# Reshaping a minibinder against SpoVG

The target was the putative septation protein SpoVG from the Terrabacteria group, and the starting design was a three-helix minibinder of 67 residues. All structures were modelled, and every effect came from comparing computed interfaces, with nothing measured experimentally.

Target sequence: MKITSVSIRKVNNENRMRGIASVTLDDCFAVHGIRIIEGDRGLFTAMPSRKTNDGEYHDVAHPITQECRKMFEDAIIDAYNKEEEDK

Starting binder: SNYSDEEKIFMKFLALVVKLDKAKSVRETYGVIREIEEFGKKGPASQKEALMLEAQRTIDDLRAAAQ

Backbone model:
């Protein structure tokens, strides 16, 4: 499985959120709504979720191995750092 | 409230990121970890896991600085 594109929309920094990312996998599957967060140790990501009828929040799509999490974060953060400061 | 449910849980997630950044000791960081466990009861599993990874890095940095 390979990340084949990353799209970044930078946001203002009123809080710790720095952007929203979309990735495509193998040129055939897209994940939207990945949030980019700034902590003291650098950027990291929060995966999209939704609330269900039981009042709990569940991931819509997320990495389930540490290797996959690192692949997503590295690709998104690299794309974020290459994107010019937004409009 | 008028905010989306996803915004509400995300704001709690962000508040915990801020608390981790403010923690000045391993003891304070374990206090935040207890709040992360509480967050994880209803919050999305991947966000709990991200917070726990950041908490562990905080502990590692604080222990290294103490040496």

On the binder's first helix, F10, F13, L14 and V17 covered a hydrophobic patch around target I37 and F44. Binder D5 and D21 flanked them with salt bridges to target K51 and R16, respectively. The binder stretch from K42 to S46 formed hydrogen bonds with the target strand carrying Y57 and D59, and the third helix ran past target F44 toward target R41.

## Variant 1: positions 5 and 43

Changing D to N at position 5 and G to P at position 43 was predicted to be very harmful. Binder D5 had made a salt bridge with target K51, while binder G43, in a loop, only grazed target Y57. The variant could not be placed reliably on the target, leaving its contacts unknown. Either the lost charge or a loop constrained by proline may have been responsible.

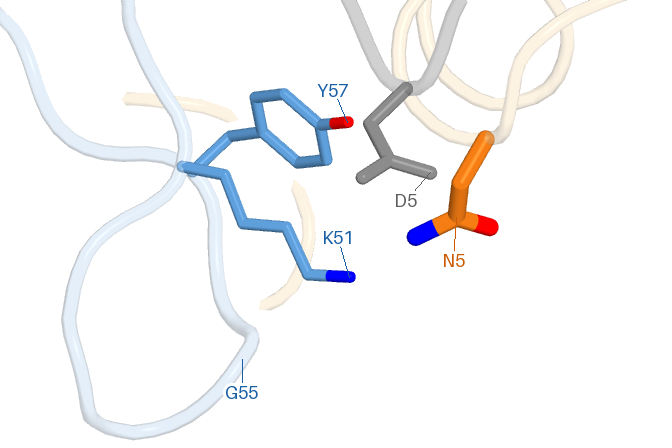
D to N at binder position 5 beside target K51, G55 and Y57, with the old side chain gray, the new one orange and target residues blue. The close-ups each come from a single predicted structure, whose polar contacts are dashed; a bond that most other predictions lack is treated as absent in the text.

## Variant 2: positions 47 and 58

With Q to W at position 47 and T to V at position 58, the binder was predicted to bind much more tightly. On the third helix, glutamine had hardly reached the target, whereas tryptophan lay against target A46 and S49 and hydrogen-bonded to the backbone of target M47. Valine stayed against target R41 but lost threonine's hydrogen bond. The broad ring plausibly filled unused space, though this pair could not separate the two effects. The variant became the current lead.

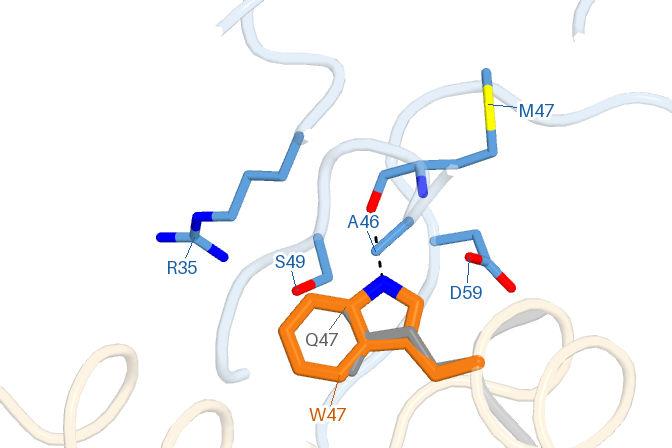
Q to W at binder position 47, with target A46, M47 and S49.

## Variant 3: positions 14 and 53

The combination of L to I at position 14 and L to N at position 53 was computed to be favorable. On the first helix, isoleucine kept leucine's contacts with target N15 and I37 and added target R16. On the third, asparagine only brushed target Q66 and R69, where leucine had rested on the arginine. A polar residue may suit that polar edge better, but neither mutation was tested alone. Both were carried forward.

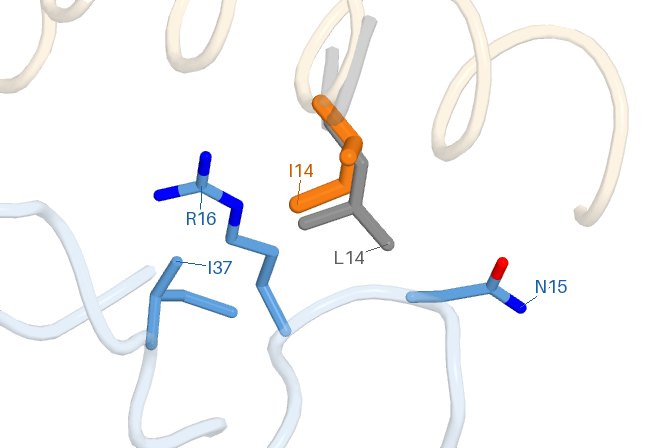
L to I at binder position 14, near target N15, R16 and I37.

## Variant 4: positions 44 and 61

Next came P to K at position 44 and D to V at position 61, which were predicted to diminish binding sharply. The loop proline had sat against target S49 and Y57. Lysine kept the tyrosine contact and gained a salt bridge with target E56, but left the serine, and binder D5 and K42 lost their backbone hydrogen bonds to target Y57. Valine also removed a salt bridge with target R41. The new ion pair apparently could not offset these losses.

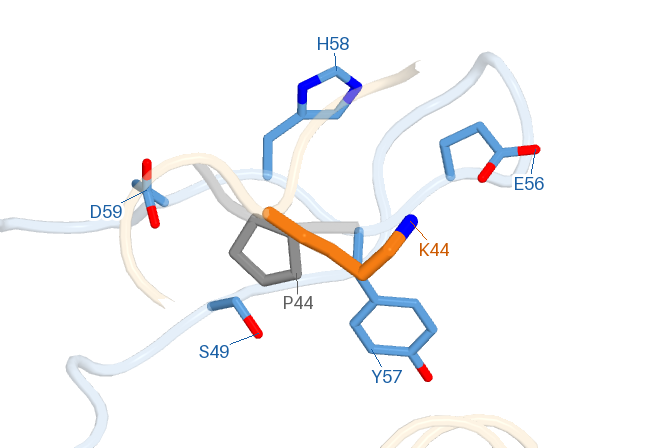
P to K at binder position 44, with target S49, E56 and Y57.

## Variant 5: positions 47 and 53

Two reversions, W to Q at position 47 and N to L at position 53, were computed to be unfavorable. Glutamine held the hydrogen bond to the backbone of target M47 but no longer covered target A46 and S49. Leucine returned to target R69, while binder A50 and E54 lost contact with target F44. Reduced packing was a likely cost, although either reversion could have contributed.

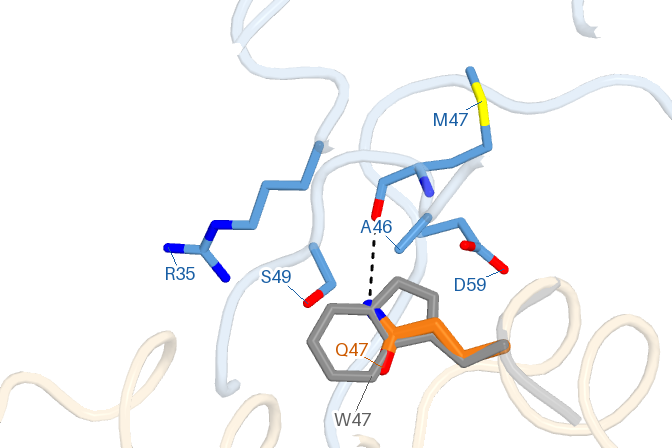
W to Q at binder position 47, beside target A46, M47 and S49.

## Variant 6: positions 15 and 63

Mutating A to R at position 15 and R to E at position 63 was predicted to be harmless, with no gain either. Neither position made lasting contact with the target before or after, which probably explains why even a charge reversal mattered so little. Variant 3 remained the current lead.

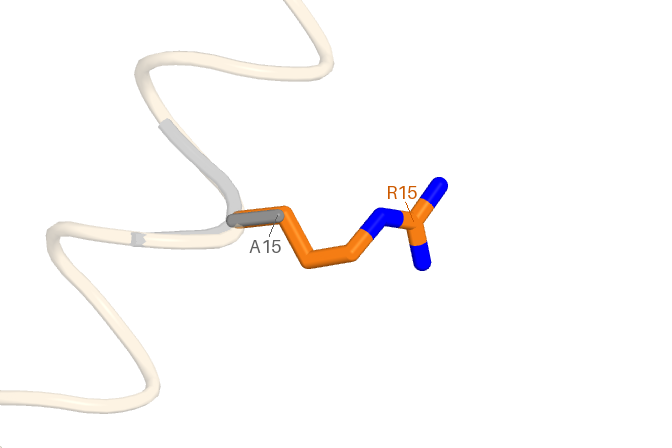
A to R at binder position 15, with no target residue close enough to draw.

## Variant 7: positions 9 and 13

A variant with I to Y at position 9 and F to G at position 13 was predicted to bind far more weakly. Tyrosine leaned on target Y57, as isoleucine had. Glycine, however, gave up all of phenylalanine's contacts with target I37, F44 and A46. Emptying that hydrophobic site seemed the likelier cause, especially as glycine also tends to destabilize helices.

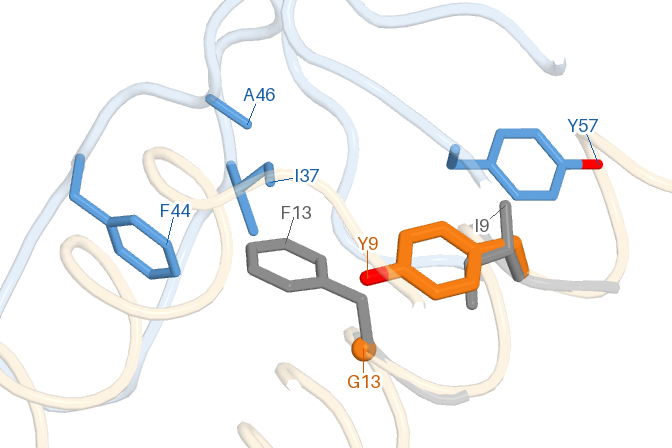
F to G at binder position 13 and I to Y at position 9, with target I37, F44, A46 and Y57.

## Variant 8: position 63

On its own, R to E at position 63 was computed to be neutral. Neither side chain engaged the target steadily from this spot near the end of the third helix, and the mutation was not kept.

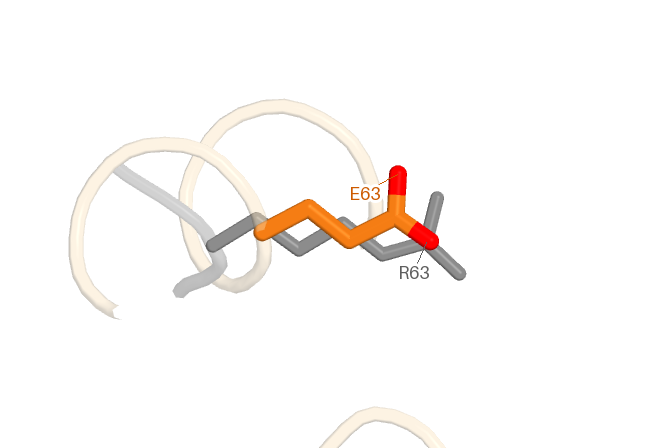
R to E at binder position 63, with no target residue near enough to show.

## Variant 9: positions 53 and 57

Predicted binding hardly moved with N to H at position 53 and R to M at position 57. Histidine lost asparagine's faint contact with target Q66 and R69. Methionine removed a positive charge near target R69 and settled against target R41. These effects may have been small or may have cancelled, and the current lead stayed.

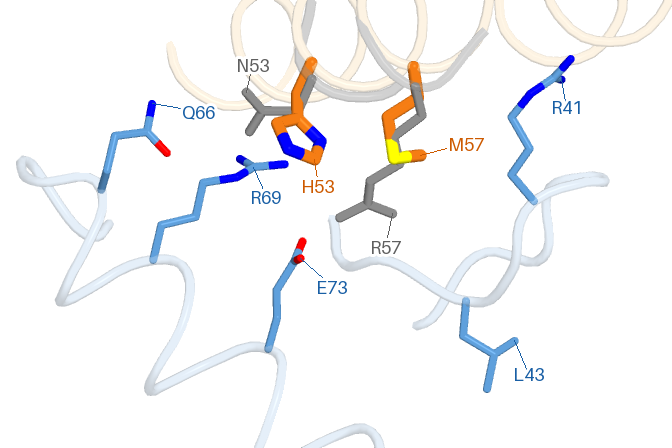
R to M at binder position 57 and N to H at position 53, near target R41, Q66 and R69.

## Variant 10: position 47

The single mutation W to E at position 47 was predicted to be strongly harmful. Glutamate only skimmed target A46, M47 and S49, losing both tryptophan's packing and its hydrogen bond to the backbone. This isolated position 47 as important. A smaller, charged side chain that cannot donate a hydrogen bond appeared to be a poor match for the site.

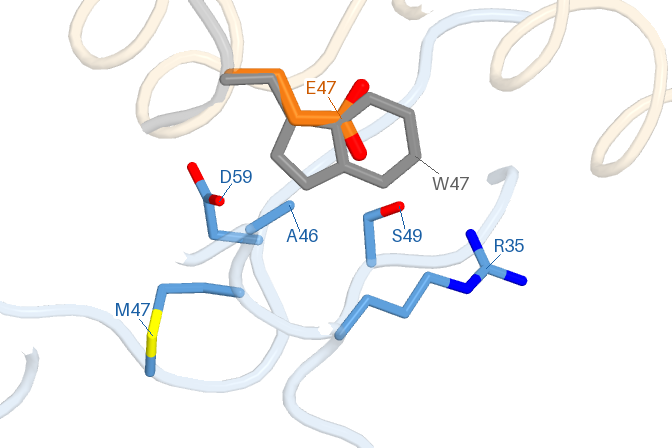
W to E at binder position 47, with target A46, M47, S49 and D59.

## Variant 11: position 54

Changing E to Y at position 54 was predicted to boost binding. From the middle of the third helix, glutamate had rested only on target F44. Tyrosine kept that contact, reached target G39 and R41, and hydrogen-bonded to the backbone of target D40 and R41. Binder R57 also gained hydrogen bonds to the backbone of target R41 and L43. A ring tipped with a hydroxyl seemed well suited to a place where hydrophobic surface meets a loop's backbone. This variant became the current lead.

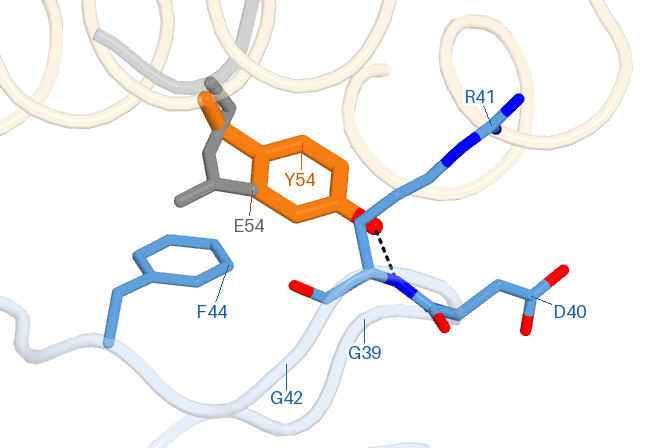
E to Y at binder position 54, with target G39, D40, R41 and F44.

## Variant 12: positions 13 and 49

Together, F to I at position 13 and E to Y at position 49 were computed to be unfavorable. Isoleucine scarcely reached target I37, where phenylalanine had spanned target I37, F44 and A46. In the current lead, binder E49 had a hydrogen bond to target Q66 and a salt bridge with target R69, but tyrosine merely lay against the arginine. Either the smaller hydrophobic side chain or the missing charge could explain the decline.

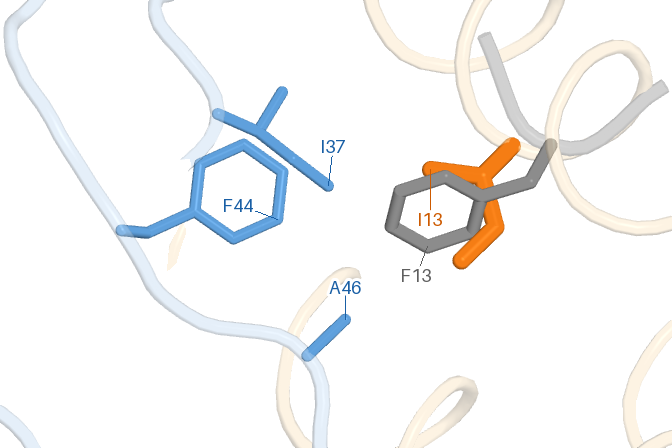
F to I at binder position 13, beside target I37, F44 and A46.

## Variant 13: position 42

The mutation K to H at position 42 was predicted to leave binding about the same. This second-helix residue exchanged a backbone hydrogen bond with target Y57 for a hydrogen bond to target E56. The trade appeared even, and lysine was retained.

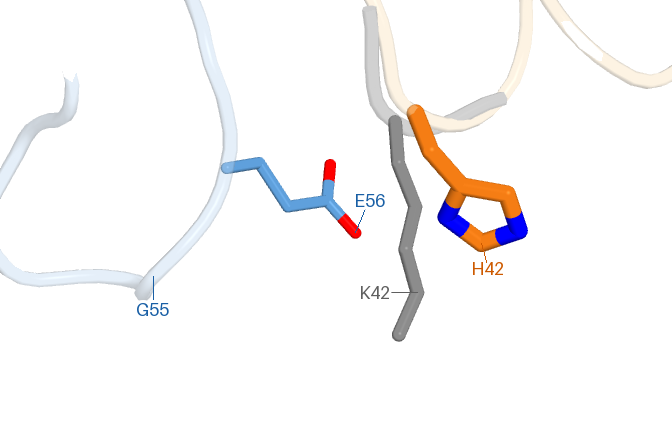
K to H at binder position 42, near target G55 and E56.

## Variant 14: position 44

With P to E at position 44, the binder was predicted to bind more weakly. Glutamate stayed against target Y57 and hydrogen-bonded to target S49, but brought a negative charge close to target D59. Neighboring binder A45 lost its backbone hydrogen bond to that aspartate, suggesting that repulsion had unsettled the start of the third helix.

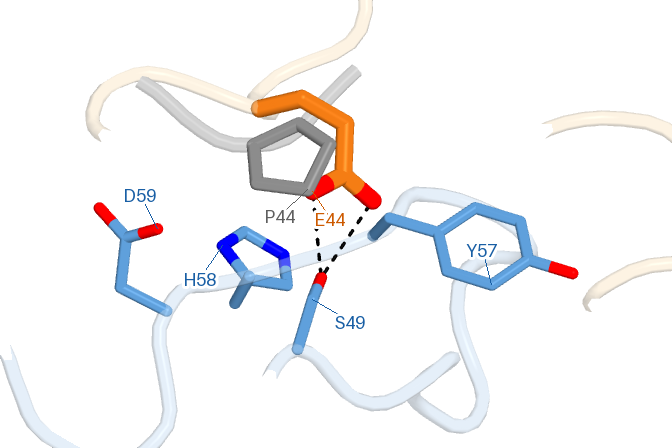
P to E at binder position 44, with target S49, Y57 and D59.

## Variant 15: positions 50 and 61

Introducing A to S at position 50 and D to S at position 61 was predicted to be harmless. Binder S50 preserved alanine's contact with target F44 and added a hydrogen bond to the backbone of target T45. Binder S61 touched target R41 without the former salt bridge. That bridge was perhaps dispensable, or its loss was compensated. Neither mutation was adopted.

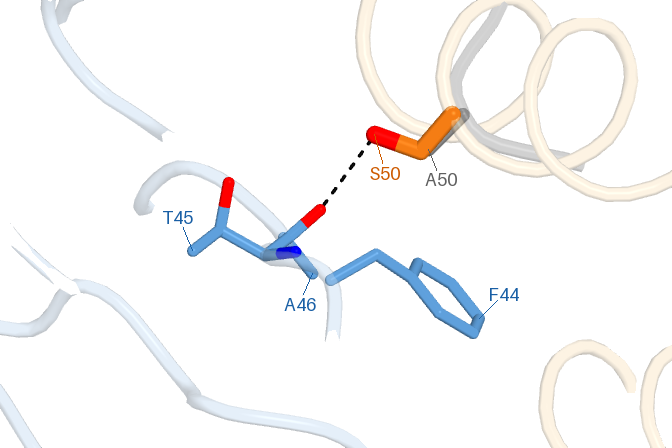
A to S at binder position 50, beside target F44, T45 and A46.

## Variant 16: positions 47 and 50

Pairing W to Q at position 47 with A to S at position 50 was predicted to diminish binding. Glutamine again kept the hydrogen bond to target M47 while losing the packing against target A46 and S49. Serine added hydrogen bonds to target T45 and R69. Since that serine had been tolerated in variant 15, the missing tryptophan ring was the more probable cause.

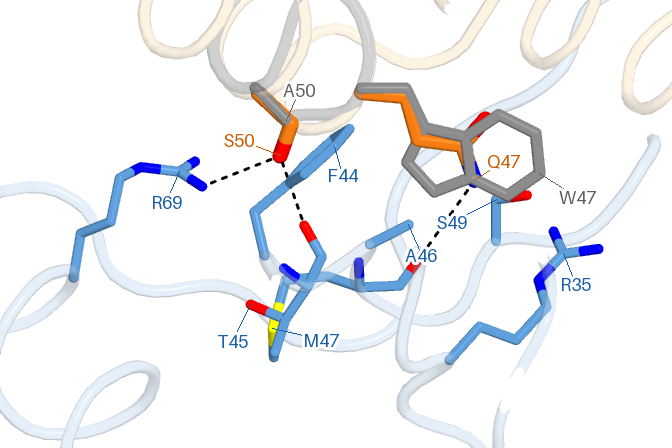
W to Q at binder position 47 and A to S at position 50, with target F44, T45, A46, M47, S49 and R69.

## Variant 17: position 17

The change from V to Y at position 17 was computed to be highly unfavorable. Both side chains touched target F44, but contacts disappeared along the first helix: binder D5, F13 and I14 no longer packed against target K51, I37 and R16, respectively. Tyrosine was probably too bulky here and shifted the helix.

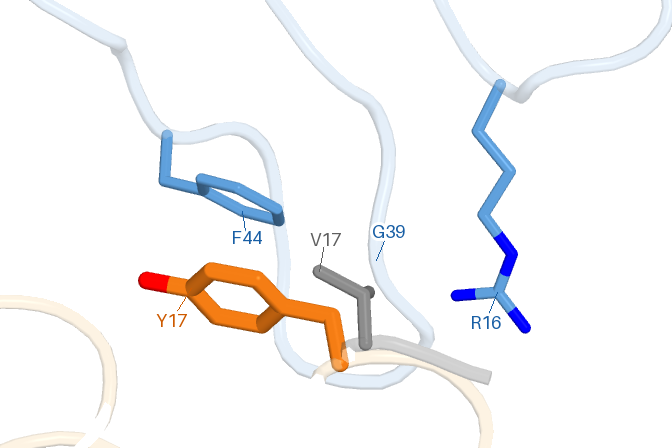
V to Y at binder position 17, near target R16, G39 and F44.

## Variant 18: positions 11 and 14

Little change in binding was predicted for M to Q at position 11 with I to S at position 14. Binder position 11 only grazed target N15 in either form. Serine gave up isoleucine's contacts with target R16 and I37, but met target N15 and hydrogen-bonded to its backbone. This site beside a target loop seemed to accept polar as well as hydrophobic contact. The current lead was unchanged.

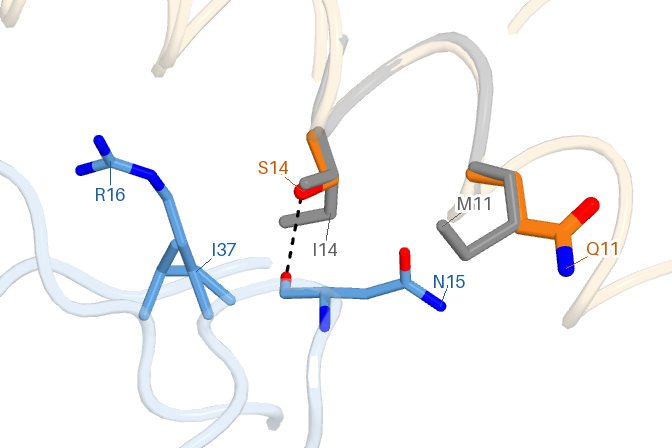
I to S at binder position 14 and M to Q at position 11, with target N15, R16 and I37.

## Variant 19: position 44

Mutating P to I at position 44 was computed to be neutral. Isoleucine reproduced proline's packing against target S49 and Y57, although binder K42 lost its backbone hydrogen bond to that tyrosine. An uncharged side chain covering the same surface was apparently enough. Proline stayed in place.

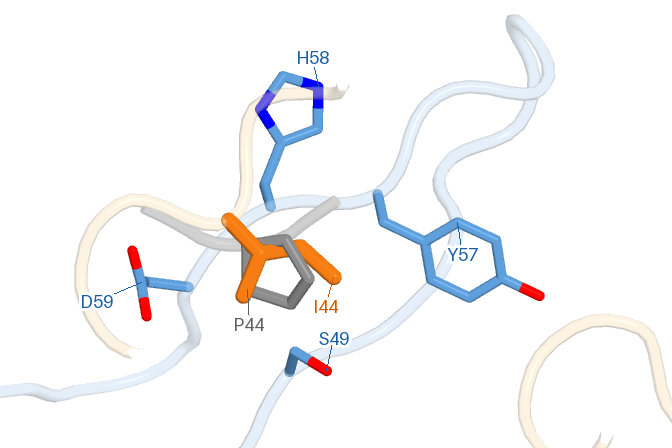
P to I at binder position 44, with target S49, Y57, H58 and D59.

## What SpoVG wants from a binder

The best design was variant 11, predicted to bind far more tightly than the start. It carried L to I at position 14, Q to W at position 47, L to N at position 53, E to Y at position 54 and T to V at position 58.

Final binder: SNYSDEEKIFMKFIALVVKLDKAKSVRETYGVIREIEEFGKKGPASWKEALMNYAQRVIDDLRAAAQ

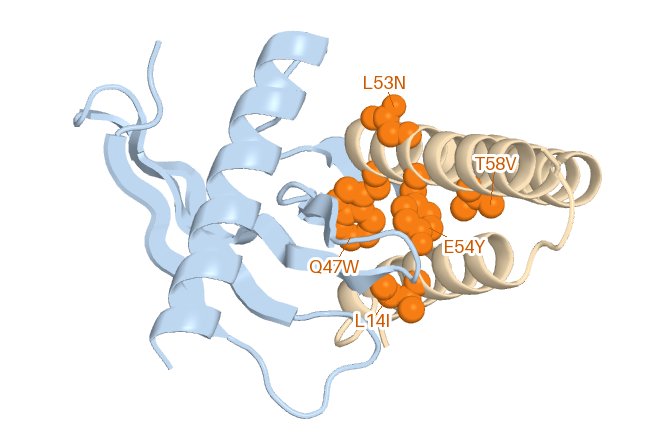
The whole final complex, with the target pale blue, the binder pale orange and side chains that differ from the start as orange spheres.

The predictions most clearly favored aromatic side chains that both pack and hydrogen-bond to the target's backbone: binder W47 at target A46, M47 and S49, and binder Y54 between target F44 and the adjoining loop. On the first helix, they favored a compact residue at position 17 and, judging from paired mutations, phenylalanine at position 13 over target I37, F44 and A46. Binder position 44 fared best with proline or isoleucine against target S49 and Y57.

Around this core, binder D5, D21, E49 and D61 paired with the target's lysine and arginines, though none was tested alone. Binder positions 11, 15 and 63 made little or no contact and tolerated change. The predictions argued against shrinking position 47, and probably position 13, against a bulky ring at position 17, and against a negative charge at position 44 beside target D59.